Recognition of a MerR-family regulator by an antibody Fv

The target is a bacterial DNA-binding transcriptional regulator of the MerR family, or possibly one domain of it: MTIQEAARRSGLSAHTLRYYERIGLIHSVGRDGSGHRDYAEEDLQWLEFLLKLRTTGMPIADMCRYAELRRMGDHTATERMHMLELHRERVRSRIAELTQDLKVLDYKIDNYRELM

The starting binder is an antibody Fv: VH: EVQLVQSGAEVKKPGESLKISCKGSGYNFEVYGIGWVRQMPGKGLEWMGMIFPTSSLIYYSEKFKVQVTISADKSISTAYLQWSSLKASDTAMYYCARVNPYSRYAMDYWGQGTLVTVSS VL: DIVMTQTPLSLSVTPGQPASISCRSSQSFPLSEDNYNLHWYLQKPGQSPQLLIYEVSKRFSGVPDRFSGSGSGTDFTLKISRVEAEDVGVYYCMQLHITTFTFGQGTKVEIK

This is the structural model for those sequences.
Amino acid sequence: MTIQEAARRSGLSAHTLRYYERIGLIHSVGRDGSGHRDYAEEDLQWLEFLLKLRTTGMPIADMCRYAELRRMGDHTATERMHMLELHRERVRSRIAELTQDLKVLDYKIDNYRELM
Amino acid sequence: EVQLVQSGAEVKKPGESLKISCKGSGYNFEVYGIGWVRQMPGKGLEWMGMIFPTSSLIYYSEKFKVQVTISADKSISTAYLQWSSLKASDTAMYYCARVNPYSRYAMDYWGQGTLVTVSS
Amino acid sequence: DIVMTQTPLSLSVTPGQPASISCRSSQSFPLSEDNYNLHWYLQKPGQSPQLLIYEVSKRFSGVPDRFSGSGSGTDFTLKISRVEAEDVGVYYCMQLHITTFTFGQGTKVEIK
Repeated sequence: MTIQEAARRSGLSAHTLRYYERIGLIHSVGRDGSGHRDYAEEDLQWLEFLLKLRTTGMPIADMCRYAELRRMGDHTATERMHMLELHRERVRSRIAELTQDLKVLDYKIDNYRELM
Repeated sequence: EVQLVQSGAEVKKPGESLKISCKGSGYNFEVYGIGWVRQMPGKGLEWMGMIFPTSSLIYYSEKFKVQVTISADKSISTAYLQWSSLKASDTAMYYCARVNPYSRYAMDYWGQGTLVTVSS
Repeated sequence: DIVMTQTPLSLSVTPGQPASISCRSSQSFPLSEDNYNLHWYLQKPGQSPQLLIYEVSKRFSGVPDRFSGSGSGTDFTLKISRVEAEDVGVYYCMQLHITTFTFGQGTKVEIK
């Protein structure tokens, strides 16, 4: 599929997709007979995973390192798993903080109900 | 206030076991990890490993991974560093520190240290 | 394995003068020169270490603005714009590689 179609399906701009290719997050995107980028479904599946990493707050440099390790092959699987485990700890920390904040909100709401 | 309070100094003989502790207080223990650092007499700092107590995720420095065991009991906000058989070369100051996931796992608050002396 | 090399290993500084400490990593990330994985600590005489700078250039809470950090790739620098007597001690850099950390060997700062 074209870069415009890949951008539409991922919710990203074509500029962002080119940027991701430039920094190594997306690698070896195929070309069609006219020399234009031709994204495969596997490229979109990979892009969806990268977006999960980004939206959960993984730094771009870590995402690039993860992508590099992935391209090196299956022997890096343990290293890649460890990167995701450590990232998960940061995500878990954010969840714990939000859960604590939610308890404060519940307490405030309950206090206002007592005035009603 | 964030505080990490370590167990007291230890004097041991080679071959004895030891478990030292680090108790965290003044913060949400679920949010942070605990790291361990060795400083041999007159020497620099050596990172030994870290634990995320709630998930029990543990990472070791390659140098230390068969030398010590890192563990935690989250119900009492305490992490541990343990040897099954001490050597004279284990004589050092041992620090615990809070590992901050929001600061790229920097160790932001430190315990007072536990001096371990191993001699015949 | 990663080796963190600090230079110099010892500094003797006149109060009020600047100081600069270098930290070099034996390895970098293959695709990025952004090395936010580097932290600086100070161990004052007889004390536990304390965090000064995290993520290359961010000052930890309560750290005076005379401390600054910079660097990229494999080369990092801690600067003290005007050294004060309370700044004496041993300064360490520390880098995260995947899931493990390595300290530099330390730089002792003294007042002359």

The site is largely helical. The heavy chain (HC) lies along the target stretch from His82 to Glu97, where hydrophobic Leu86 sits among charged and polar neighbours such as Glu85, Glu89, Arg90 and Ser93. The light chain (LC) meets the His82 end of that stretch through CDR-L3, and reaches a second patch, from Ala61 to Glu68, through CDR-L1.

Binder residues carry the prefix HC or LC, and residues without a prefix belong to the target. Numbering is sequential along each chain and follows no antibody scheme. All structures and outcomes here come from computed predictions, and none from measurement. Each step is made on the best design so far, called the reference, and is compared with it.

Step 1. LC Y36N is predicted to leave binding about the same. In the reference, this CDR-L1 tyrosine rests against Ala61 and hydrogen-bonds to Asp62, whereas the shorter asparagine only grazes Pro59. Contacts shift elsewhere, with LC Leu96, for example, now meeting Leu86, which may offset the loss. The starting design remains the reference.

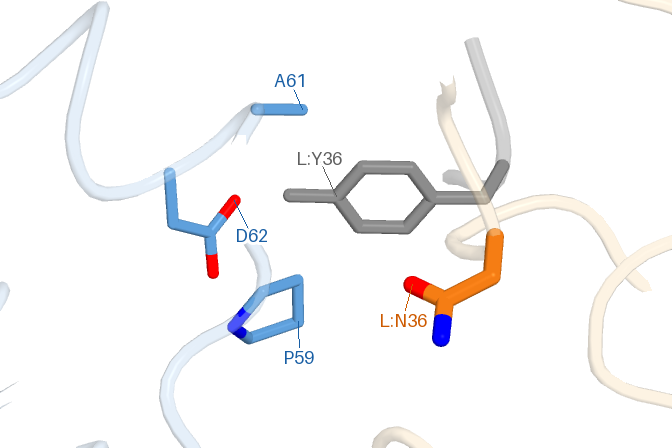
LC Y36N beside Pro59, Ala61 and Asp62, with the old side chain in gray, the new one in orange and target residues in blue. Each close-up shows one of several predicted models, with close polar atoms joined by dashes; the discussion ignores those that don't recur across predictions.

Step 2. HC F52S is predicted to weaken binding greatly. The CDR-H2 phenylalanine lies against Leu86 and Glu89, and with serine the complex can no longer be modelled reliably. The ring probably covers the leucine and the aliphatic part of the glutamate, a surface that a small polar side chain would leave exposed. The phenylalanine stays.

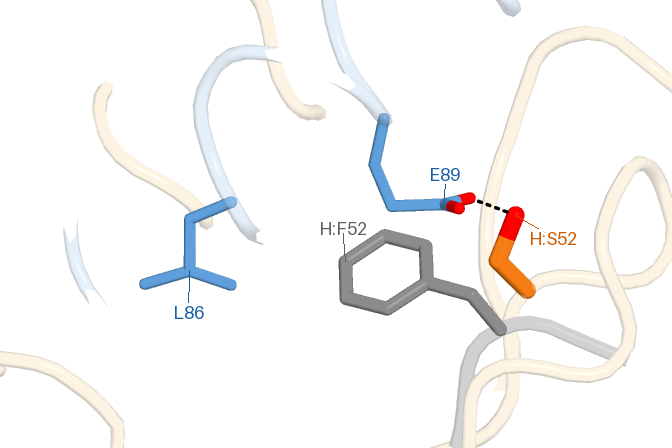
HC F52S with target residues Leu86 and Glu89.

Step 3. For HC F52R + HC S55K, the prediction is much weaker binding. The pair removes the ring from Leu86 and Glu89, along with the hydrogen bond from HC Ser55 to Glu89. Positive side chains might seem suited to a glutamate, but no dependable pose emerges. Losing the phenylalanine was damaging by itself in step 2, so the lysine's share is unknown. Neither mutation is kept.

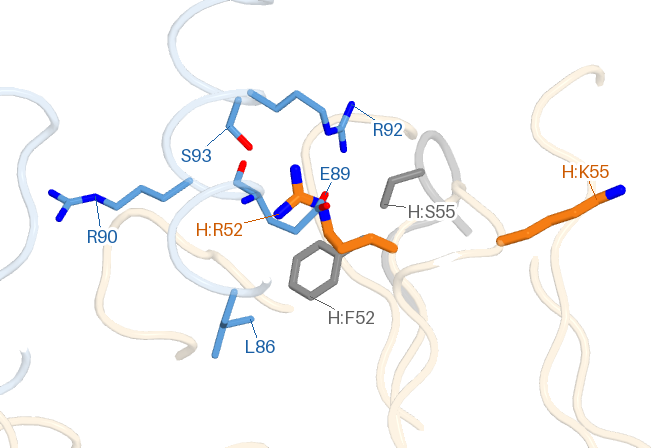
HC F52R + HC S55K laid onto the reference pose, with Leu86, Glu89, Arg90, Arg92 and Ser93.

Step 4. HC F52N + LC I98M is predicted to weaken binding. Besides replacing the CDR-H2 ring with a polar amide, it exchanges the CDR-L3 isoleucine that touches Met83 for a more flexible side chain. The resulting pose is too uncertain to interpret. The missing ring is the likely cause, although the methionine is not tested alone, and the reference stands.

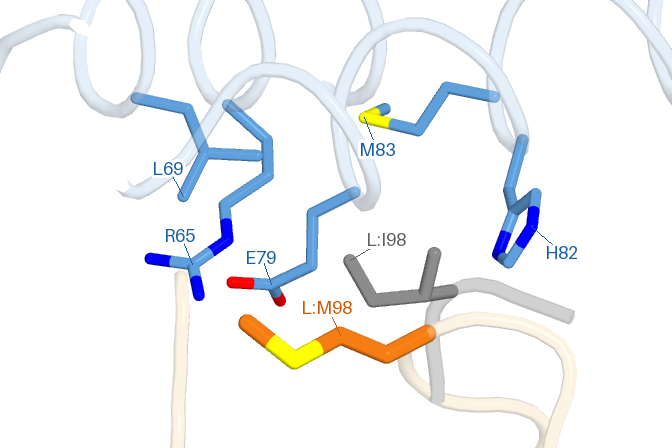
LC I98M laid onto the reference pose, with Arg65, Leu69, Glu79, His82 and Met83.

Step 5. LC L31I + LC S32T makes little difference to predicted binding. LC Leu31 only brushes Glu68, and its replacement finds no stable partner, while the threonine lies against Ile60 where the serine met Ala61. Nearby, LC Phe29 and LC Pro30 let go of Arg65 and Glu68. This part of CDR-L1 appears able to rearrange at little cost. The pair is not carried forward.

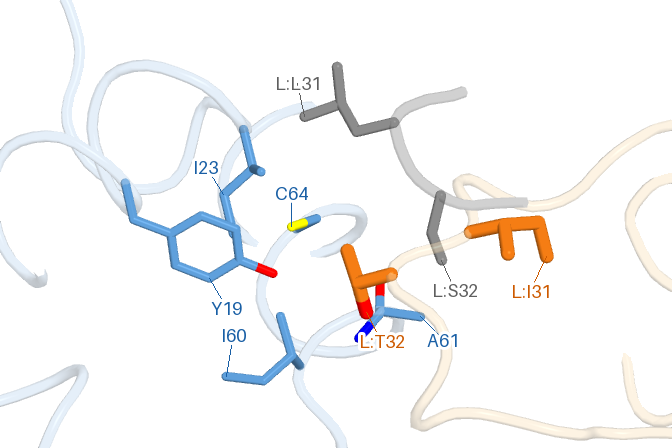
LC L31I + LC S32T, with the reference binder laid onto the new pose, near Tyr19, Ile23, Ile60, Ala61 and Cys64.

Step 6. With LC F29L, predicted binding is essentially unchanged. The CDR-L1 phenylalanine leans on Arg65, and the leucine holds no lasting contact. Aromatic rings often pair well with arginine, but this pairing seems to contribute little. The reference is retained.

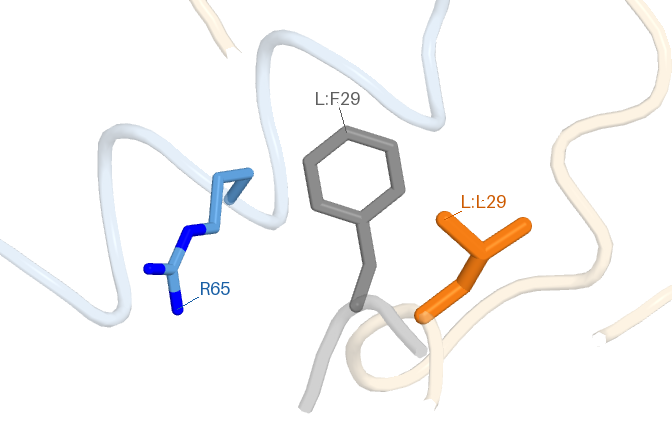
LC F29L with target residue Arg65.

Step 7. HC M50T + HC P101Q is predicted to weaken binding sharply. In the reference, HC Met50 of CDR-H2 lightly touches Leu86 and HC Pro101 of CDR-H3 sits against Arg90. The variant cannot be placed with confidence. Poorer hydrophobic cover near Leu86 or an altered loop shape could be responsible, but the effects cannot be separated. Both mutations are dropped.

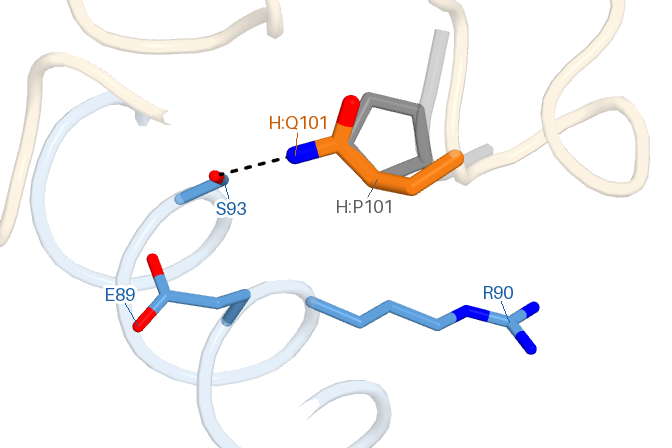
HC P101Q with target residues Glu89, Arg90 and Ser93.

Step 8. LC L31H is predicted neither to strengthen nor to weaken binding appreciably. Unlike the leucine, which hardly reaches Glu68, the histidine settles against Ile23 and Cys64 and hydrogen-bonds to the Ile23 backbone. LC Pro30 meanwhile loses Glu68. The loop seems to trade one set of contacts for another of similar worth, and the mutation is set aside.

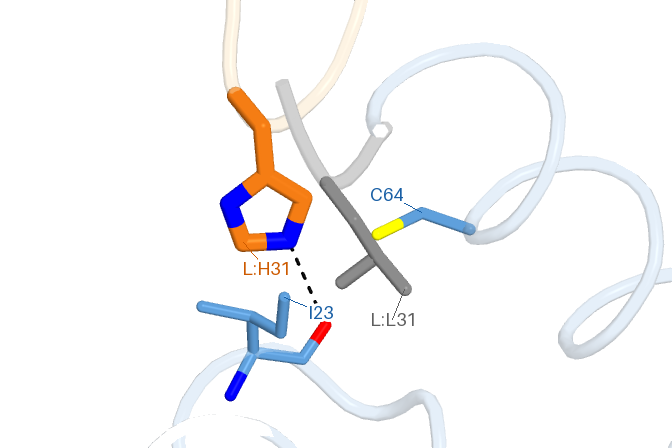
LC L31H, with the reference binder laid onto the new pose, near Ile23 and Cys64.

Step 9. HC R104S leaves predicted binding about where it was. The CDR-H3 arginine forms a salt bridge with Asp62, and the serine makes no persistent contact. Among other shifts, HC Pro101 gains a backbone hydrogen bond to Arg90, while HC Tyr102 loses its bond to Glu97. Either the adjustments compensate or the salt bridge is worth little, as is common when water competes for the charges. The reference does not change.

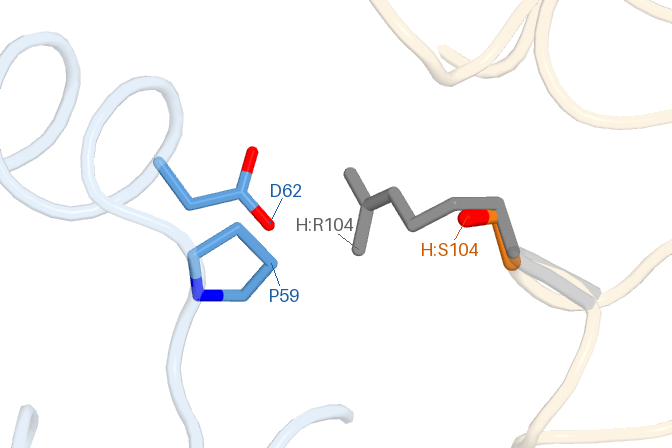
HC R104S with target residues Pro59 and Asp62.

Step 10. HC N28S + HC E30D has no clear effect on predicted binding. Both CDR-H1 residues lie at the rim, where they skim Ala96 and the asparagine also skims Gln100. Their shorter replacements lose even this contact, which probably supplied little. The CDR-L1 contacts with Arg65 and Glu68 also lapse without evident penalty. The pair is not kept.

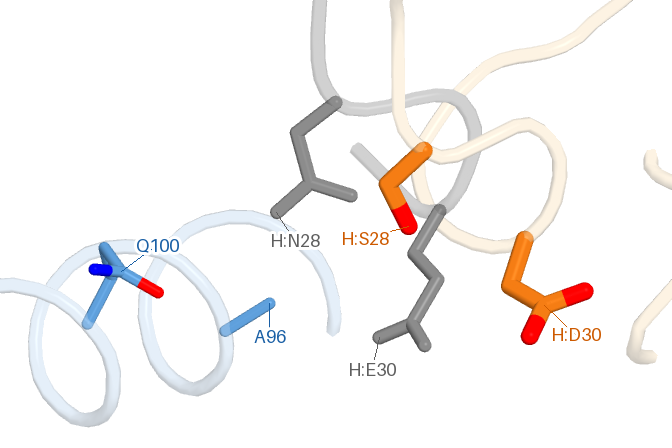
HC N28S + HC E30D with target residues Ala96 and Gln100.

Step 11. HC Y102S is predicted to strengthen binding. The CDR-H3 tyrosine lies over Ser93 and Glu97, hydrogen-bonding to Glu97 and to the backbone of Ser93 and Arg94. Serine bonds to Ser93 and Glu97 with far less bulk. HC Ser55 gains a bond to Arg92 and HC Pro101 reaches Glu89, while HC Val31 exchanges Ser93 and Glu97 for Ala96. A compact hydroxyl group may satisfy this polar patch while letting the neighbouring loops seat better. This variant becomes the reference.

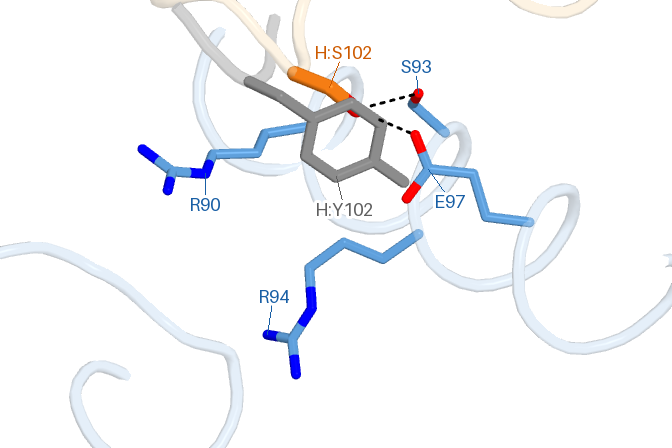
HC Y102S with target residues Arg90, Ser93, Arg94 and Glu97.

Step 12. HC P101L + LC D34P is predicted to bind about as well as the reference. In CDR-H3, leucine preserves the proline's contacts with Glu89, Arg90 and Ser93 and adds a backbone hydrogen bond to Arg90. In CDR-L1, the new proline largely withdraws from Ala61. HC Ser102 loses its hydrogen bonds as HC Val31 recovers its earlier contacts, so gains and losses may cancel. Neither mutation is adopted.

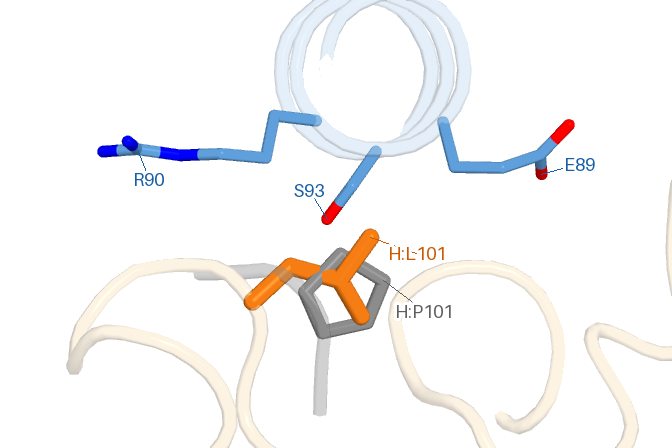
HC P101L with target residues Glu89, Arg90 and Ser93.

Step 13. Predicted binding with HC Y105R is about level with the reference. The CDR-H3 tyrosine covers Leu86 and hydrogen-bonds to its backbone. Arginine keeps the packing, presumably through its aliphatic stem, but loses the bond and brings a positive charge close to Arg90. That this is tolerated suggests that covering Leu86 matters more than the hydrogen bond. The tyrosine remains.

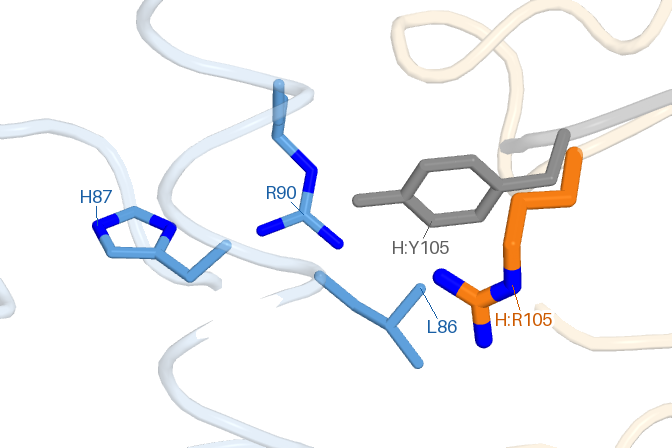
HC Y105R with target residues Leu86, His87 and Arg90.

Step 14. HC F52R + HC L57Y is predicted to weaken binding. The original CDR-H2 side chains together cover Glu85, Leu86 and Glu89. The variant docks differently, with the arginine forming salt bridges to the target's Glu97 and Asp101 and the tyrosine lacking a steady partner. The new charge pairs apparently fail to repay the loss of the original fit, and the reference stands.

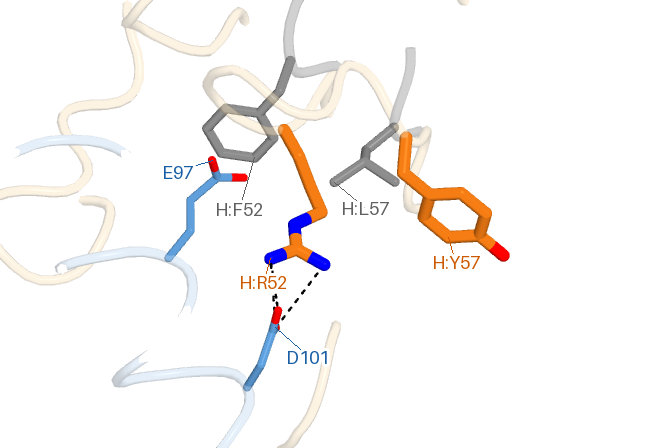
HC F52R + HC L57Y, with the reference binder laid onto the new pose, near target residues Glu97 and Asp101.

Step 15. LC D34N is predicted to be neutral for binding. The CDR-L1 aspartate rests on Ala61, and the asparagine has no consistent contact. Alanine offers no charge to pair with, so little seems to depend on the carboxylate. The mutation is not retained.

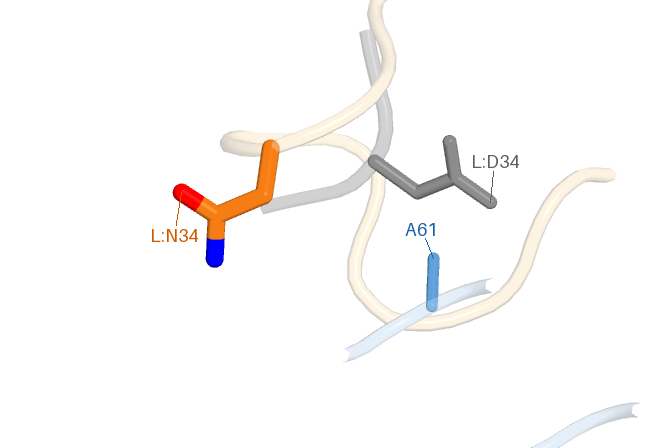
LC D34N with target residue Ala61.

Step 16. For HC R104Y + LC E33V, the prediction is stronger binding. The tyrosine replaces the salt bridge to Asp62 with a hydrogen bond and lays its ring against Pro59, Asp62 and Arg90. The valine gives up the glutamate's hydrogen bond to Tyr19 and touches Ala61. Arg90 also gains a bond from the HC Pro101 backbone and contact with HC Tyr105. Broader packing by CDR-H3 is a plausible cause, but neither mutation is tested alone. Both enter the reference.

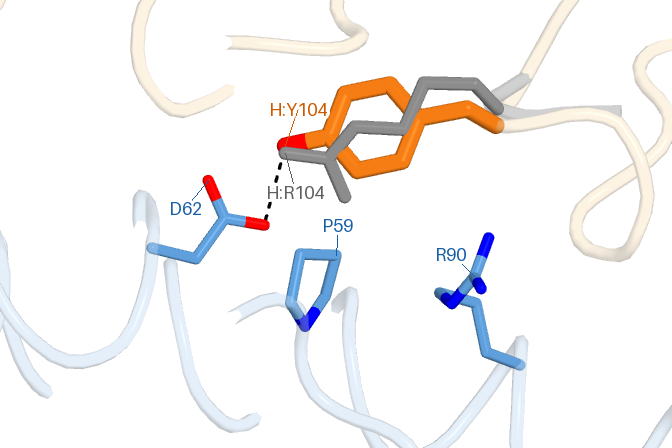
HC R104Y with target residues Pro59, Asp62 and Arg90.

Step 17. HC T54G + LC V33E is predicted to strengthen binding. The CDR-H2 threonine has no regular contact, and the glycine just reaches Arg92. The restored glutamate again bonds to Tyr19, while LC Leu31 and LC Tyr36 meet Ala61 and the latter bonds to the Asp62 backbone. LC Ile98 loses Arg65. Glycine may ease the turn of its loop, or glutamate may help seat CDR-L1, and the gain cannot be assigned to either. The variant becomes the reference.

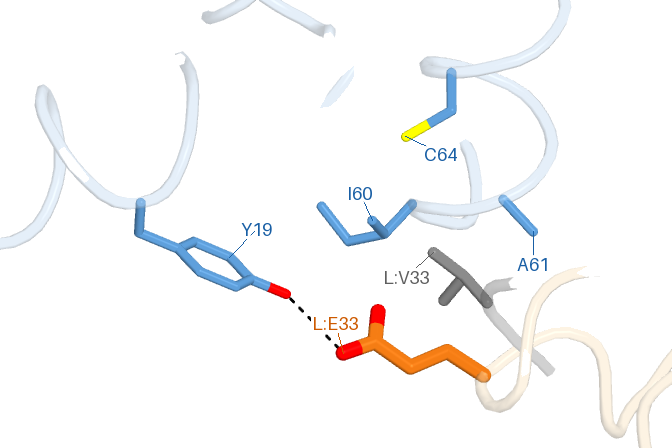
LC V33E with target residues Tyr19, Ile60, Ala61 and Cys64.

The best design of the series is that of step 17: VH: EVQLVQSGAEVKKPGESLKISCKGSGYNFEVYGIGWVRQMPGKGLEWMGMIFPGSSLIYYSEKFKVQVTISADKSISTAYLQWSSLKASDTAMYYCARVNPSSYYAMDYWGQGTLVTVSS VL: DIVMTQTPLSLSVTPGQPASISCRSSQSFPLSEDNYNLHWYLQKPGQSPQLLIYEVSKRFSGVPDRFSGSGSGTDFTLKISRVEAEDVGVYYCMQLHITTFTFGQGTKVEIK

It differs from the start by HC T54G + HC Y102S + HC R104Y, the light chain having returned to its original sequence. Its interface is modelled with confidence, and it is predicted to bind far more strongly than the starting Fv.

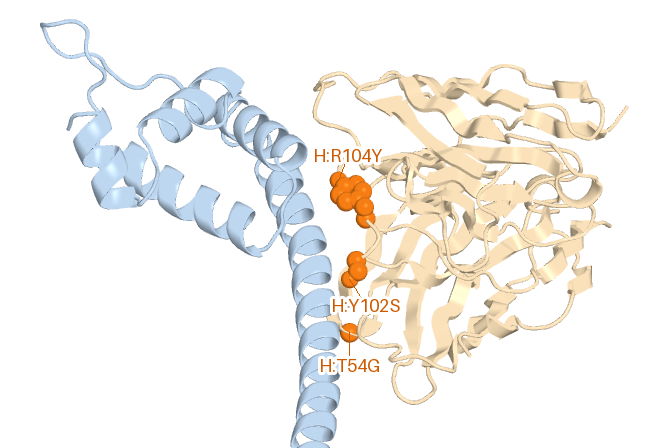
The whole final complex, with the target in pale blue, the binder in pale orange and the side chains that differ from the start as orange spheres.

The predictions favor a binder that surrounds Leu86 with nonpolar surface. HC Phe52 is the clearest requirement, since every variant lacking it fares worse, and it is joined there by HC Met50, HC Tyr59, HC Tyr105 and LC Thr99, with HC Leu57 alongside on Glu85 and Glu89. Farther along the helix, the favored pattern is a nonpolar residue at HC 101 against Arg90 and small hydroxyl groups beside it, with HC Ser55 bonding to Glu89 and Arg92 and HC Ser102 to Ser93 and Glu97. The best design also has HC Tyr104 at Asp62, HC Gly54 near Arg92 and LC Glu33 at Tyr19, although each is supported only as part of a pair.

The predictions argue against polar or charged replacements for HC Phe52, however inviting the nearby glutamates look, and against making HC 50 and HC 101 polar together. They also prefer serine to a bulky tyrosine at HC 102. Much of CDR-L1 and the rim of CDR-H1 tolerate the substitutions tried, and an added contact there is no assurance of stronger predicted binding.